# Side-chain substitutions in an antibody Fv against a tetratricopeptide repeat protein

The target, a tetratricopeptide repeat protein from Bacteroidota: MNTPPTRLQQLLAFYDADPNDAFTIYALATEYRAQEPEKAWGYYEKLLAEHPDYVGTYYHAGKLLEQFDKKNEAEKVYRTGLVVARKAGQQHAASELMQALNACLGLDYEDD

The starting Fv: VH: QVQLVQSGAEVKKPGASVKVSCKASGYTFTDYSISWVRQAPGQGLEWMGVIKGFLGAEYAQKLQGRVTMTTDTSTSTAYMELRSLRSDDTAVYYCARGFIVALSVWGQGTTVTVSS VL: DIQMTQSPSSLSASVGDRVTITCRASEDINVYLSWYQQKPGKAPKLLIYAAELLHTGVPSRFSGSGSGTDFTLTISSLQPEDFATYYCQQYYRSLTFGQGTKLEIK

Predicted complex (target, then binder):
Amino acid sequence: MNTPPTRLQQLLAFYDADPNDAFTIYALATEYRAQEPEKAWGYYEKLLAEHPDYVGTYYHAGKLLEQFDKKNEAEKVYRTGLVVARKAGQQHAASELMQALNACLGLDYEDD
Amino acid sequence: QVQLVQSGAEVKKPGASVKVSCKASGYTFTDYSISWVRQAPGQGLEWMGVIKGFLGAEYAQKLQGRVTMTTDTSTSTAYMELRSLRSDDTAVYYCARGFIVALSVWGQGTTVTVSS
Amino acid sequence: DIQMTQSPSSLSASVGDRVTITCRASEDINVYLSWYQQKPGKAPKLLIYAAELLHTGVPSRFSGSGSGTDFTLTISSLQPEDFATYYCQQYYRSLTFGQGTKLEIK
């Protein structure tokens, strides 16, 4: 019996066709994030290593590392993302990364 | 507490193969990639490739076809096999745990000597 | 491949000196540069990542700067344990090391 391809199956086909496309890698990470976080991390790690200028990665990669109880690694991801986002002039990304970094370090005393 | 421990020194003849192991501890092995870097006597560092968990391996172009990198998740061990050895493959071979800035944790090195 | 060229290839300095080592990339690598320290018979140790960020546990006398093609590692006051070989490494596309800078006791 044939069923329509799932979103994940479609993304994996796109990845097979172009495994270097940052958007496809990011979409795969997003698809896995809730149910298979270890796989999501694999794709975020690929983005960080091969597409370090893909600013969208840093916030989500950092949050995932915090979920793994790896605050020191999350700190490094957020700090790197700040350097990258500021150099790219991406003020909204830099602001979100700074807030995430402060929360990770316990410096956010206004945290509700 | 994060540690990479490599297999012992090897002496090989030209044309042979060598397989170096790198056992990881102190972290979840599948969460990070492993890179391999070699250093010939008196020379600088040369990146050989990376294995990225379930995504497979990427190799330095000059070594494509001669190198294979694998992992065994049940033992938290990475492997690097270099085939068709030549005398200029004599080097110390390092494994290193990759993270966004590349290489934050290194193994102790494995000396491979290729001589007739 | 992106070529990384370090200067100088070696230098002699005394404890307490300020030392500067430079690294030039053959093309724009933005801030995707790391610095490593290696002592004889030992594996390299990461010092600096993202051109300017200190790796955990690295003394604050180490600092990095630069972007684009020109990068600098500075040691503000040399200590006896700082005599080693230093490598830059780009990670913008693939991975490439500089040839190394040997820092020796004067």

The site was mostly helical, spanning the target's Glu38 to Glu50 and Leu65 to Lys87, along with loop residues Pro52 and Asp53. It mixed charged side chains such as Glu45, Lys46 and Lys76 with hydrophobic ones such as Trp41, Val77 and Val83. Numbering runs sequentially along each chain rather than following an antibody scheme.

Nothing was measured in a lab: both the structures and the effects on binding were computed.

## 1. Light-chain Y49V

With Y49V, the binder was predicted to grip the target far more loosely than the starting design did. Light-chain Tyr49, a framework residue, had rested against the target's Lys76. With valine there, no reliable bound arrangement emerged, so there were no new contacts to compare. An aromatic ring can lie along a lysine's hydrocarbon stem, and valine was probably too short to do that job.

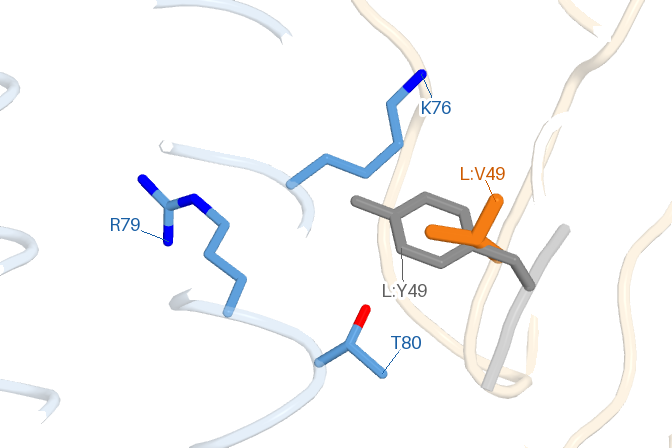
Light-chain Y49V near the target's Lys76, Arg79 and Thr80, with the old side chain gray, the new one orange and target residues blue. The close-ups each come from a single predicted structure, whose polar contacts are dashed; the text goes by what most predictions agree on, which may be fewer bonds.

## 2. Heavy-chain Y32S

The predicted effect of Y32S on binding, judged against the starting design, was about neutral. Heavy-chain Tyr32 in CDR-H1 had leaned on the target's Lys70, whereas serine made no lasting contact. Heavy-chain Tyr27 picked up Lys70 instead, which may explain why the ring was not missed. The substitution was not kept.

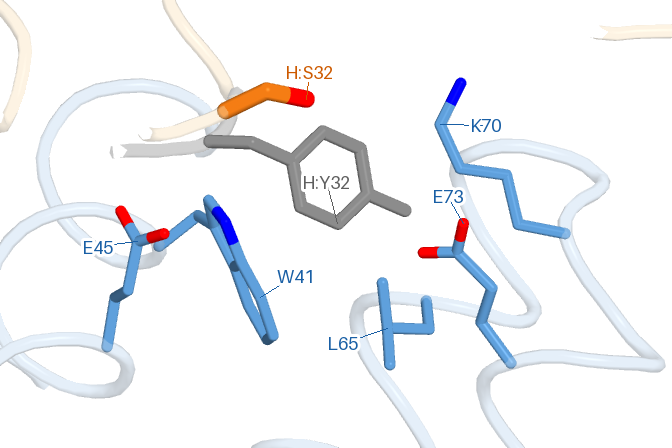
Heavy-chain Y32S, shown with the target's Trp41, Glu45, Lys70 and Glu73.

## 3. Heavy-chain F99H

In the F99H variant, the modelled association was far weaker than in the starting design. Heavy-chain Phe99 in CDR-H3 had nestled among the target's Trp41, Leu65, Glu73, Lys76 and Val77. Histidine kept the charged Glu73 and Lys76 but lost the hydrophobic partners, suggesting that its smaller, more polar ring suited this greasy pocket poorly.

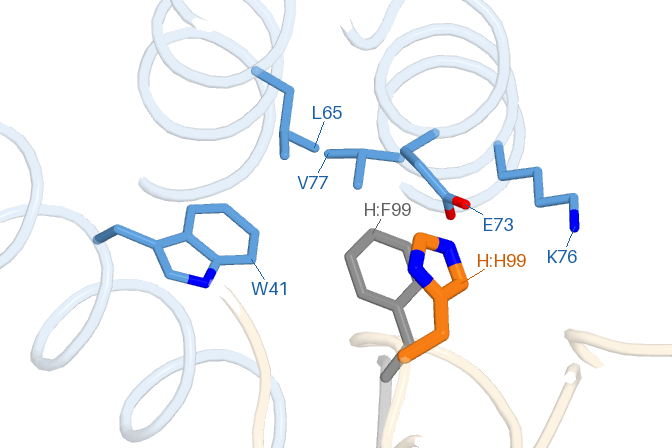
Heavy-chain F99H among the target's Trp41, Leu65, Glu73, Lys76 and Val77.

## 4. Heavy-chain V101G

The V101G form of the binder was predicted to grip the target more tightly, and it became the best design so far. Neither valine nor glycine at this CDR-H3 position held a persistent contact with the target. Elsewhere, light-chain Leu53 gained contact with the target's Thr80, while light-chain Ser67 lost its hydrogen bond to Lys87. That exchange does not clearly explain the gain, though glycine may have let the loop settle more comfortably.

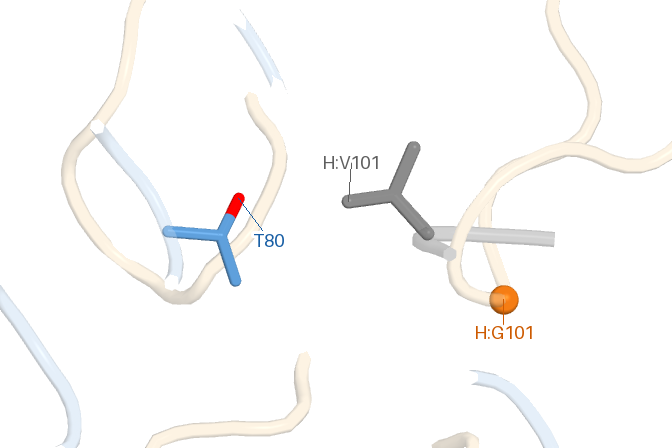
Heavy-chain V101G, shown with the target's Thr80.

## 5. Light-chain Y49Q

Once Y49Q was added, the binder was expected to hold the target more loosely than the V101G design did. Where the framework tyrosine had lain against the target's Lys76, glutamine only grazed Lys76 and Thr80. Heavy-chain Phe99 also lost Lys76, heavy-chain Tyr32 lost a hydrogen bond to the target's Glu73, and contact with the target's Gly42 passed from heavy-chain Phe54 to Leu55. A flexible amide apparently could not replace the ring's broad face.

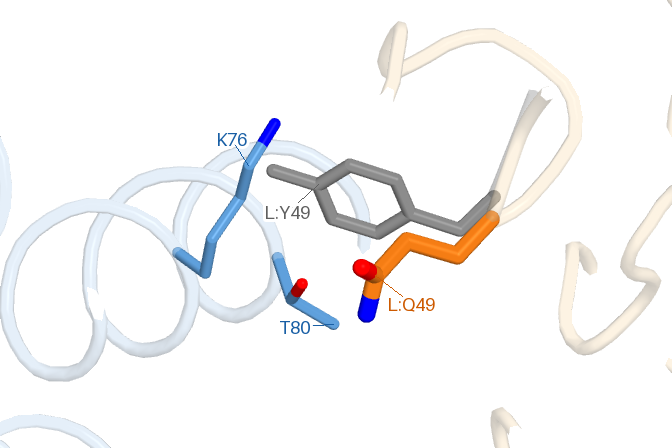
Light-chain Y49Q beside the target's Lys76 and Thr80.

## 6. Heavy-chain D31I

Judged against the best design so far, D31I had a roughly neutral computed effect and was not kept. Heavy-chain Asp31 in CDR-H1 had formed a salt bridge with the target's Lys70 and touched Trp41, with a backbone hydrogen bond there too. Isoleucine traded those polar links for nonpolar contact with Trp41, Phe68, Lys70 and Glu73.

Heavy-chain Ser33 also lost its backbone hydrogen bond to the target's Glu45, heavy-chain Ile100 lost Lys76, and light-chain Leu53 lost Thr80. The new packing seemed to offset these losses and no more.

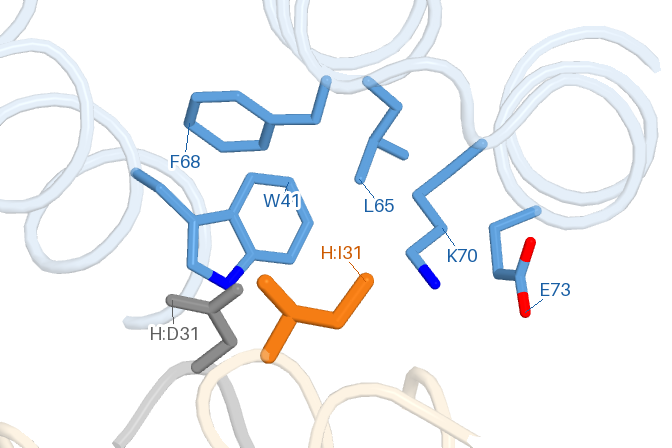
Heavy-chain D31I with the target's Trp41, Phe68, Lys70 and Glu73.

## 7. Light-chain Y49R

In the Y49R variant, predicted binding was far weaker than in the best design so far. Tyrosine had sat against the target's Lys76, but with arginine the complex could not be placed with any confidence. A positive charge near the target's Lys76 and Arg79 may have been unwelcome. Still, uncharged valine and glutamine had also fallen short, so losing the ring was the likelier common cause.

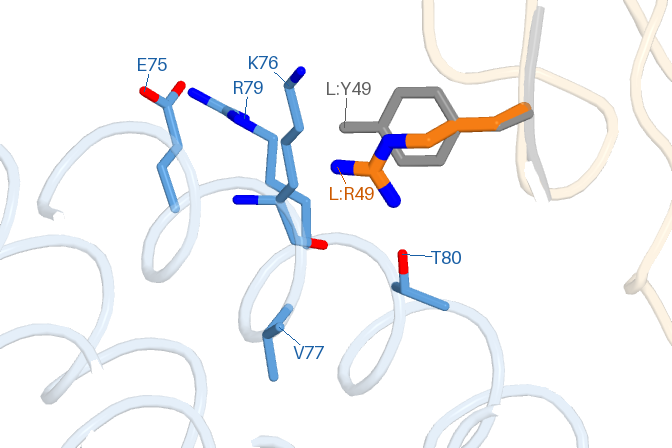
Light-chain Y49R laid onto the earlier design's pose, near the target's Lys76, Arg79 and Thr80.

## 8. Light-chain V31Y

The V31Y form was modelled as gripping the target less tightly than the best design so far. Light-chain Val31 in CDR-L1 had met the target's Val83, a natural pairing of small hydrophobic side chains. Tyrosine kept that contact and reached Lys87 as well, so the contacts alone did not explain the drop. The ring may simply have been too bulky here.

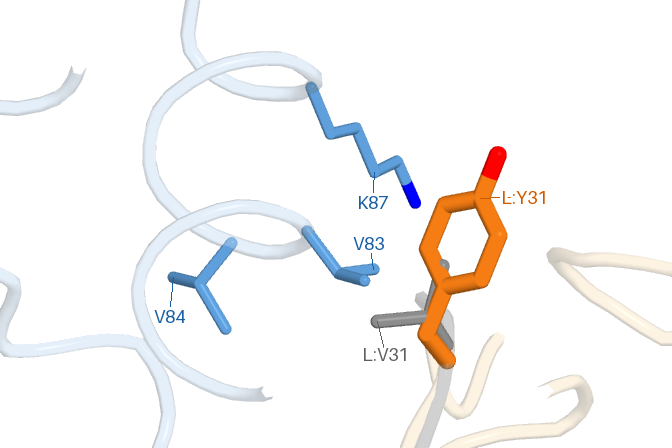
Light-chain V31Y facing the target's Val83, Val84 and Lys87.

## 9. Heavy-chain S33T

With S33T in place, the predicted grip was looser than that of the best design so far. Heavy-chain Ser33 in CDR-H1 had made a backbone hydrogen bond to the target's Glu45. Threonine only brushed that glutamate, and light-chain Leu53 lost the target's Thr80. Since threonine retains a hydroxyl, its extra methyl group was the likely problem.

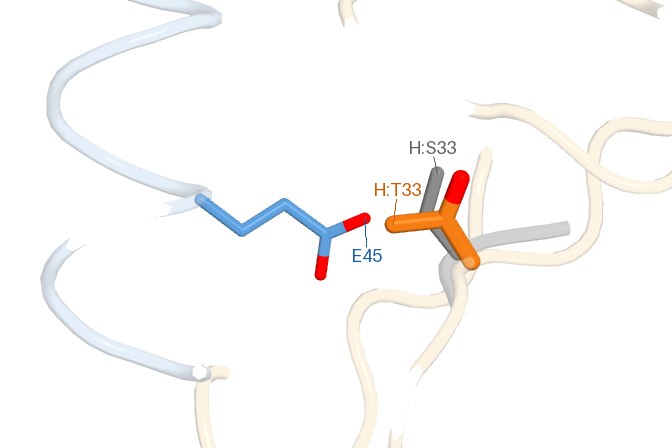
Heavy-chain S33T next to the target's Glu45.

## 10. Heavy-chain S33I

The effect of S33I, judged against the best design so far, was a reduction in predicted binding. Isoleucine preserved serine's backbone hydrogen bond to the target's Glu45 and pressed its side chain against that residue, so losing the bond could not account for both results at this position. Threonine and isoleucine both branch close to the backbone, and that nonpolar bulk probably sat badly beside the carboxylate.

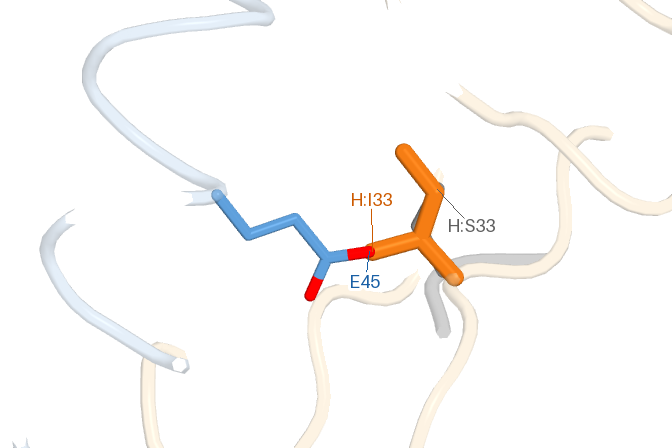
Heavy-chain S33I next to the target's Glu45.

## 11. Heavy-chain K52F

In the K52F variant, the computed association was far stronger than in the V101G design, making this the best design so far. Heavy-chain Lys52 in CDR-H2 had formed a salt bridge with the target's Glu50, but it also sat near the like-charged Lys46. Phenylalanine lay across the target's Glu45, Lys46, Ala49 and Glu50, and heavy-chain Ser33 regained a side-chain hydrogen bond to Glu45.

A stretch of helix that looks charged can still offer a nonpolar surface, here an alanine and the stems of its neighbours. Covering that surface and removing the repulsion probably outweighed the lost salt bridge.

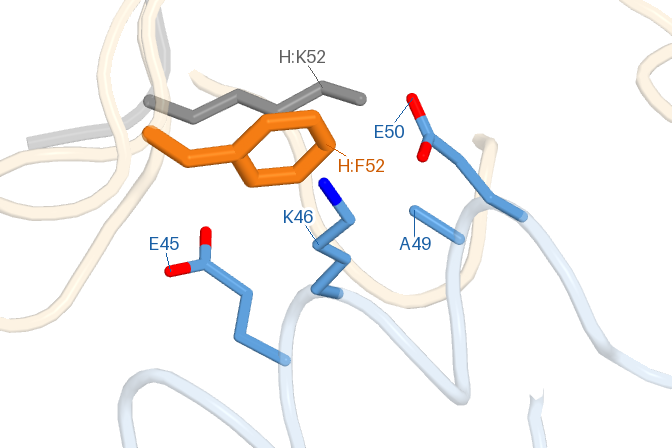
Heavy-chain K52F with the target's Glu45, Lys46, Ala49 and Glu50.

## 12. Heavy-chain I100Y

The I100Y form was predicted to grip far less tightly than the design carrying V101G and K52F. Heavy-chain Ile100 in CDR-H3 had fitted against the target's Lys76, Val77 and Thr80. Tyrosine kept Val77 but otherwise reached toward Trp41 and Leu48.

Heavy-chain Arg97 gained a salt bridge with the target's Glu73, but heavy-chain Phe52 lost Glu45, heavy-chain Phe99 lost Leu65, and light-chain His55 lost its hydrogen bond to Lys76. Such scattered losses suggested that the large ring pushed the interface out of register.

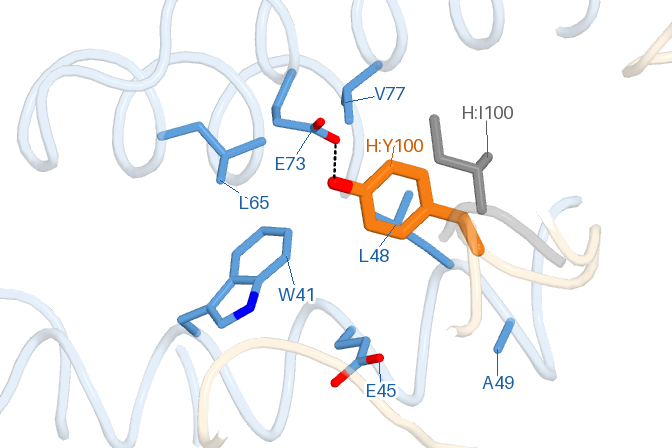
Heavy-chain I100Y among the target's Trp41, Leu48, Leu65 and Val77.

## 13. Light-chain H55Q

Once H55Q was made, the binder was expected to grip about as tightly as the best design so far. Light-chain His55 in CDR-L2 had hydrogen-bonded to the target's Lys76, and glutamine did the same. Either side chain can accept a hydrogen bond from lysine, which seemed to be all this position needed. Histidine stayed.

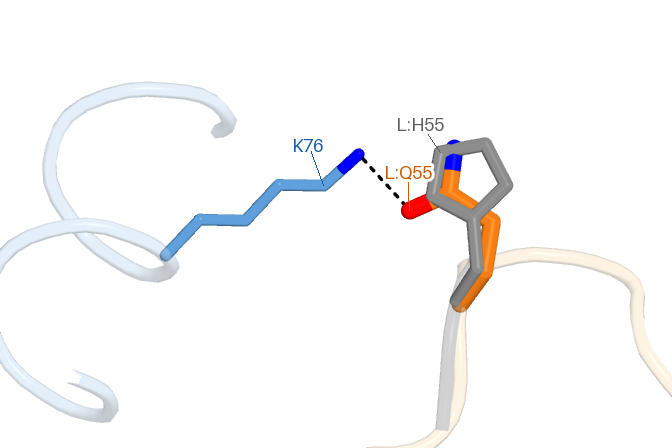
Light-chain H55Q beside the target's Lys76.

## 14. Light-chain Y91G

Against the best design so far, Y91G reduced predicted binding. Light-chain Tyr91 in CDR-L3 had rested on the target's Pro52, whereas glycine only skimmed Ala49 and Pro52. Heavy-chain Ile100 shifted from the target's Val77 and Thr80 to Leu48, and heavy-chain Ser33 lost its side-chain hydrogen bond to Glu45.

Light-chain Tyr32 gained a hydrogen bond to the target's Tyr58 and light-chain Ala50 reached Thr80, but these did not make up the difference. The ring probably both covered the proline and braced the neighbouring CDR-H3.

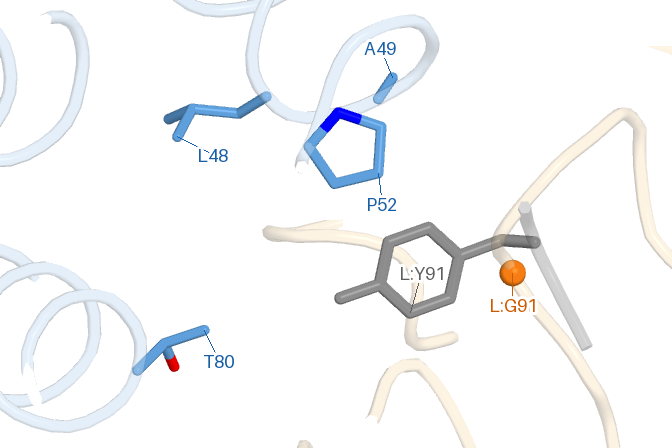
Light-chain Y91G with the target's Leu48, Ala49, Pro52 and Thr80.

## 15. Heavy-chain I100L

In the I100L variant, modelled binding was about as strong as in the best design so far, and isoleucine stayed. Leucine kept isoleucine's contacts with the target's Lys76, Val77 and Thr80 and added Leu48. Taken with the tyrosine result, this suggested that a medium-sized aliphatic side chain mattered more than its exact branching.

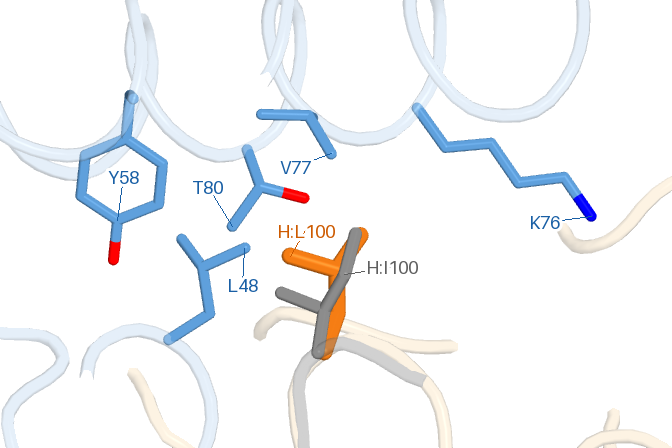
Heavy-chain I100L among the target's Leu48, Lys76, Val77 and Thr80.

## The final design and what the target wants

The best design overall carried heavy-chain V101G and K52F. It was predicted to bind far better than the starting design, with a confidently modelled interface.

Its sequence: VH: QVQLVQSGAEVKKPGASVKVSCKASGYTFTDYSISWVRQAPGQGLEWMGVIFGFLGAEYAQKLQGRVTMTTDTSTSTAYMELRSLRSDDTAVYYCARGFIGALSVWGQGTTVTVSS VL: DIQMTQSPSSLSASVGDRVTITCRASEDINVYLSWYQQKPGKAPKLLIYAAELLHTGVPSRFSGSGSGTDFTLTISSLQPEDFATYYCQQYYRSLTFGQGTKLEIK

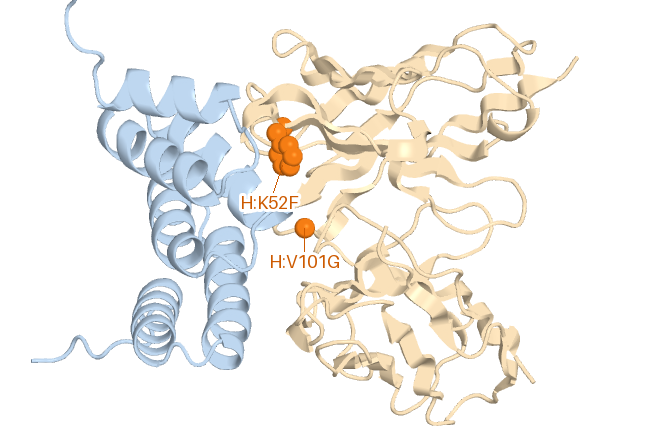
The whole final complex, with the target pale blue, the binder pale orange and the side chains that differ from the start as orange spheres.

The predictions favored aromatic rings at the main contact points: heavy-chain Phe52 across the target's Glu45 to Glu50, heavy-chain Phe99 in the pocket lined by Trp41, Leu65 and Val77, light-chain Tyr49 against Lys76, and light-chain Tyr91 on Pro52. Around these they favored compact residues, namely heavy-chain Ser33, Gly101 and isoleucine or leucine at 100, plus light-chain Val31.

There was more freedom at heavy-chain positions 31 and 32, which tolerated isoleucine and serine respectively, and at light-chain 55, where either hydrogen-bond acceptor served. Heavy-chain Phe54, Leu55 and Glu58 and light-chain Tyr32 and Leu53 also contacted the target but were never varied.

The predictions argued against giving up any of the four main rings, adding branched bulk beside the target's Glu45, or putting tyrosine at heavy-chain 100 or light-chain 31. Beside the target's Lys46, they preferred a hydrophobic ring to a lysine, even one that made a salt bridge.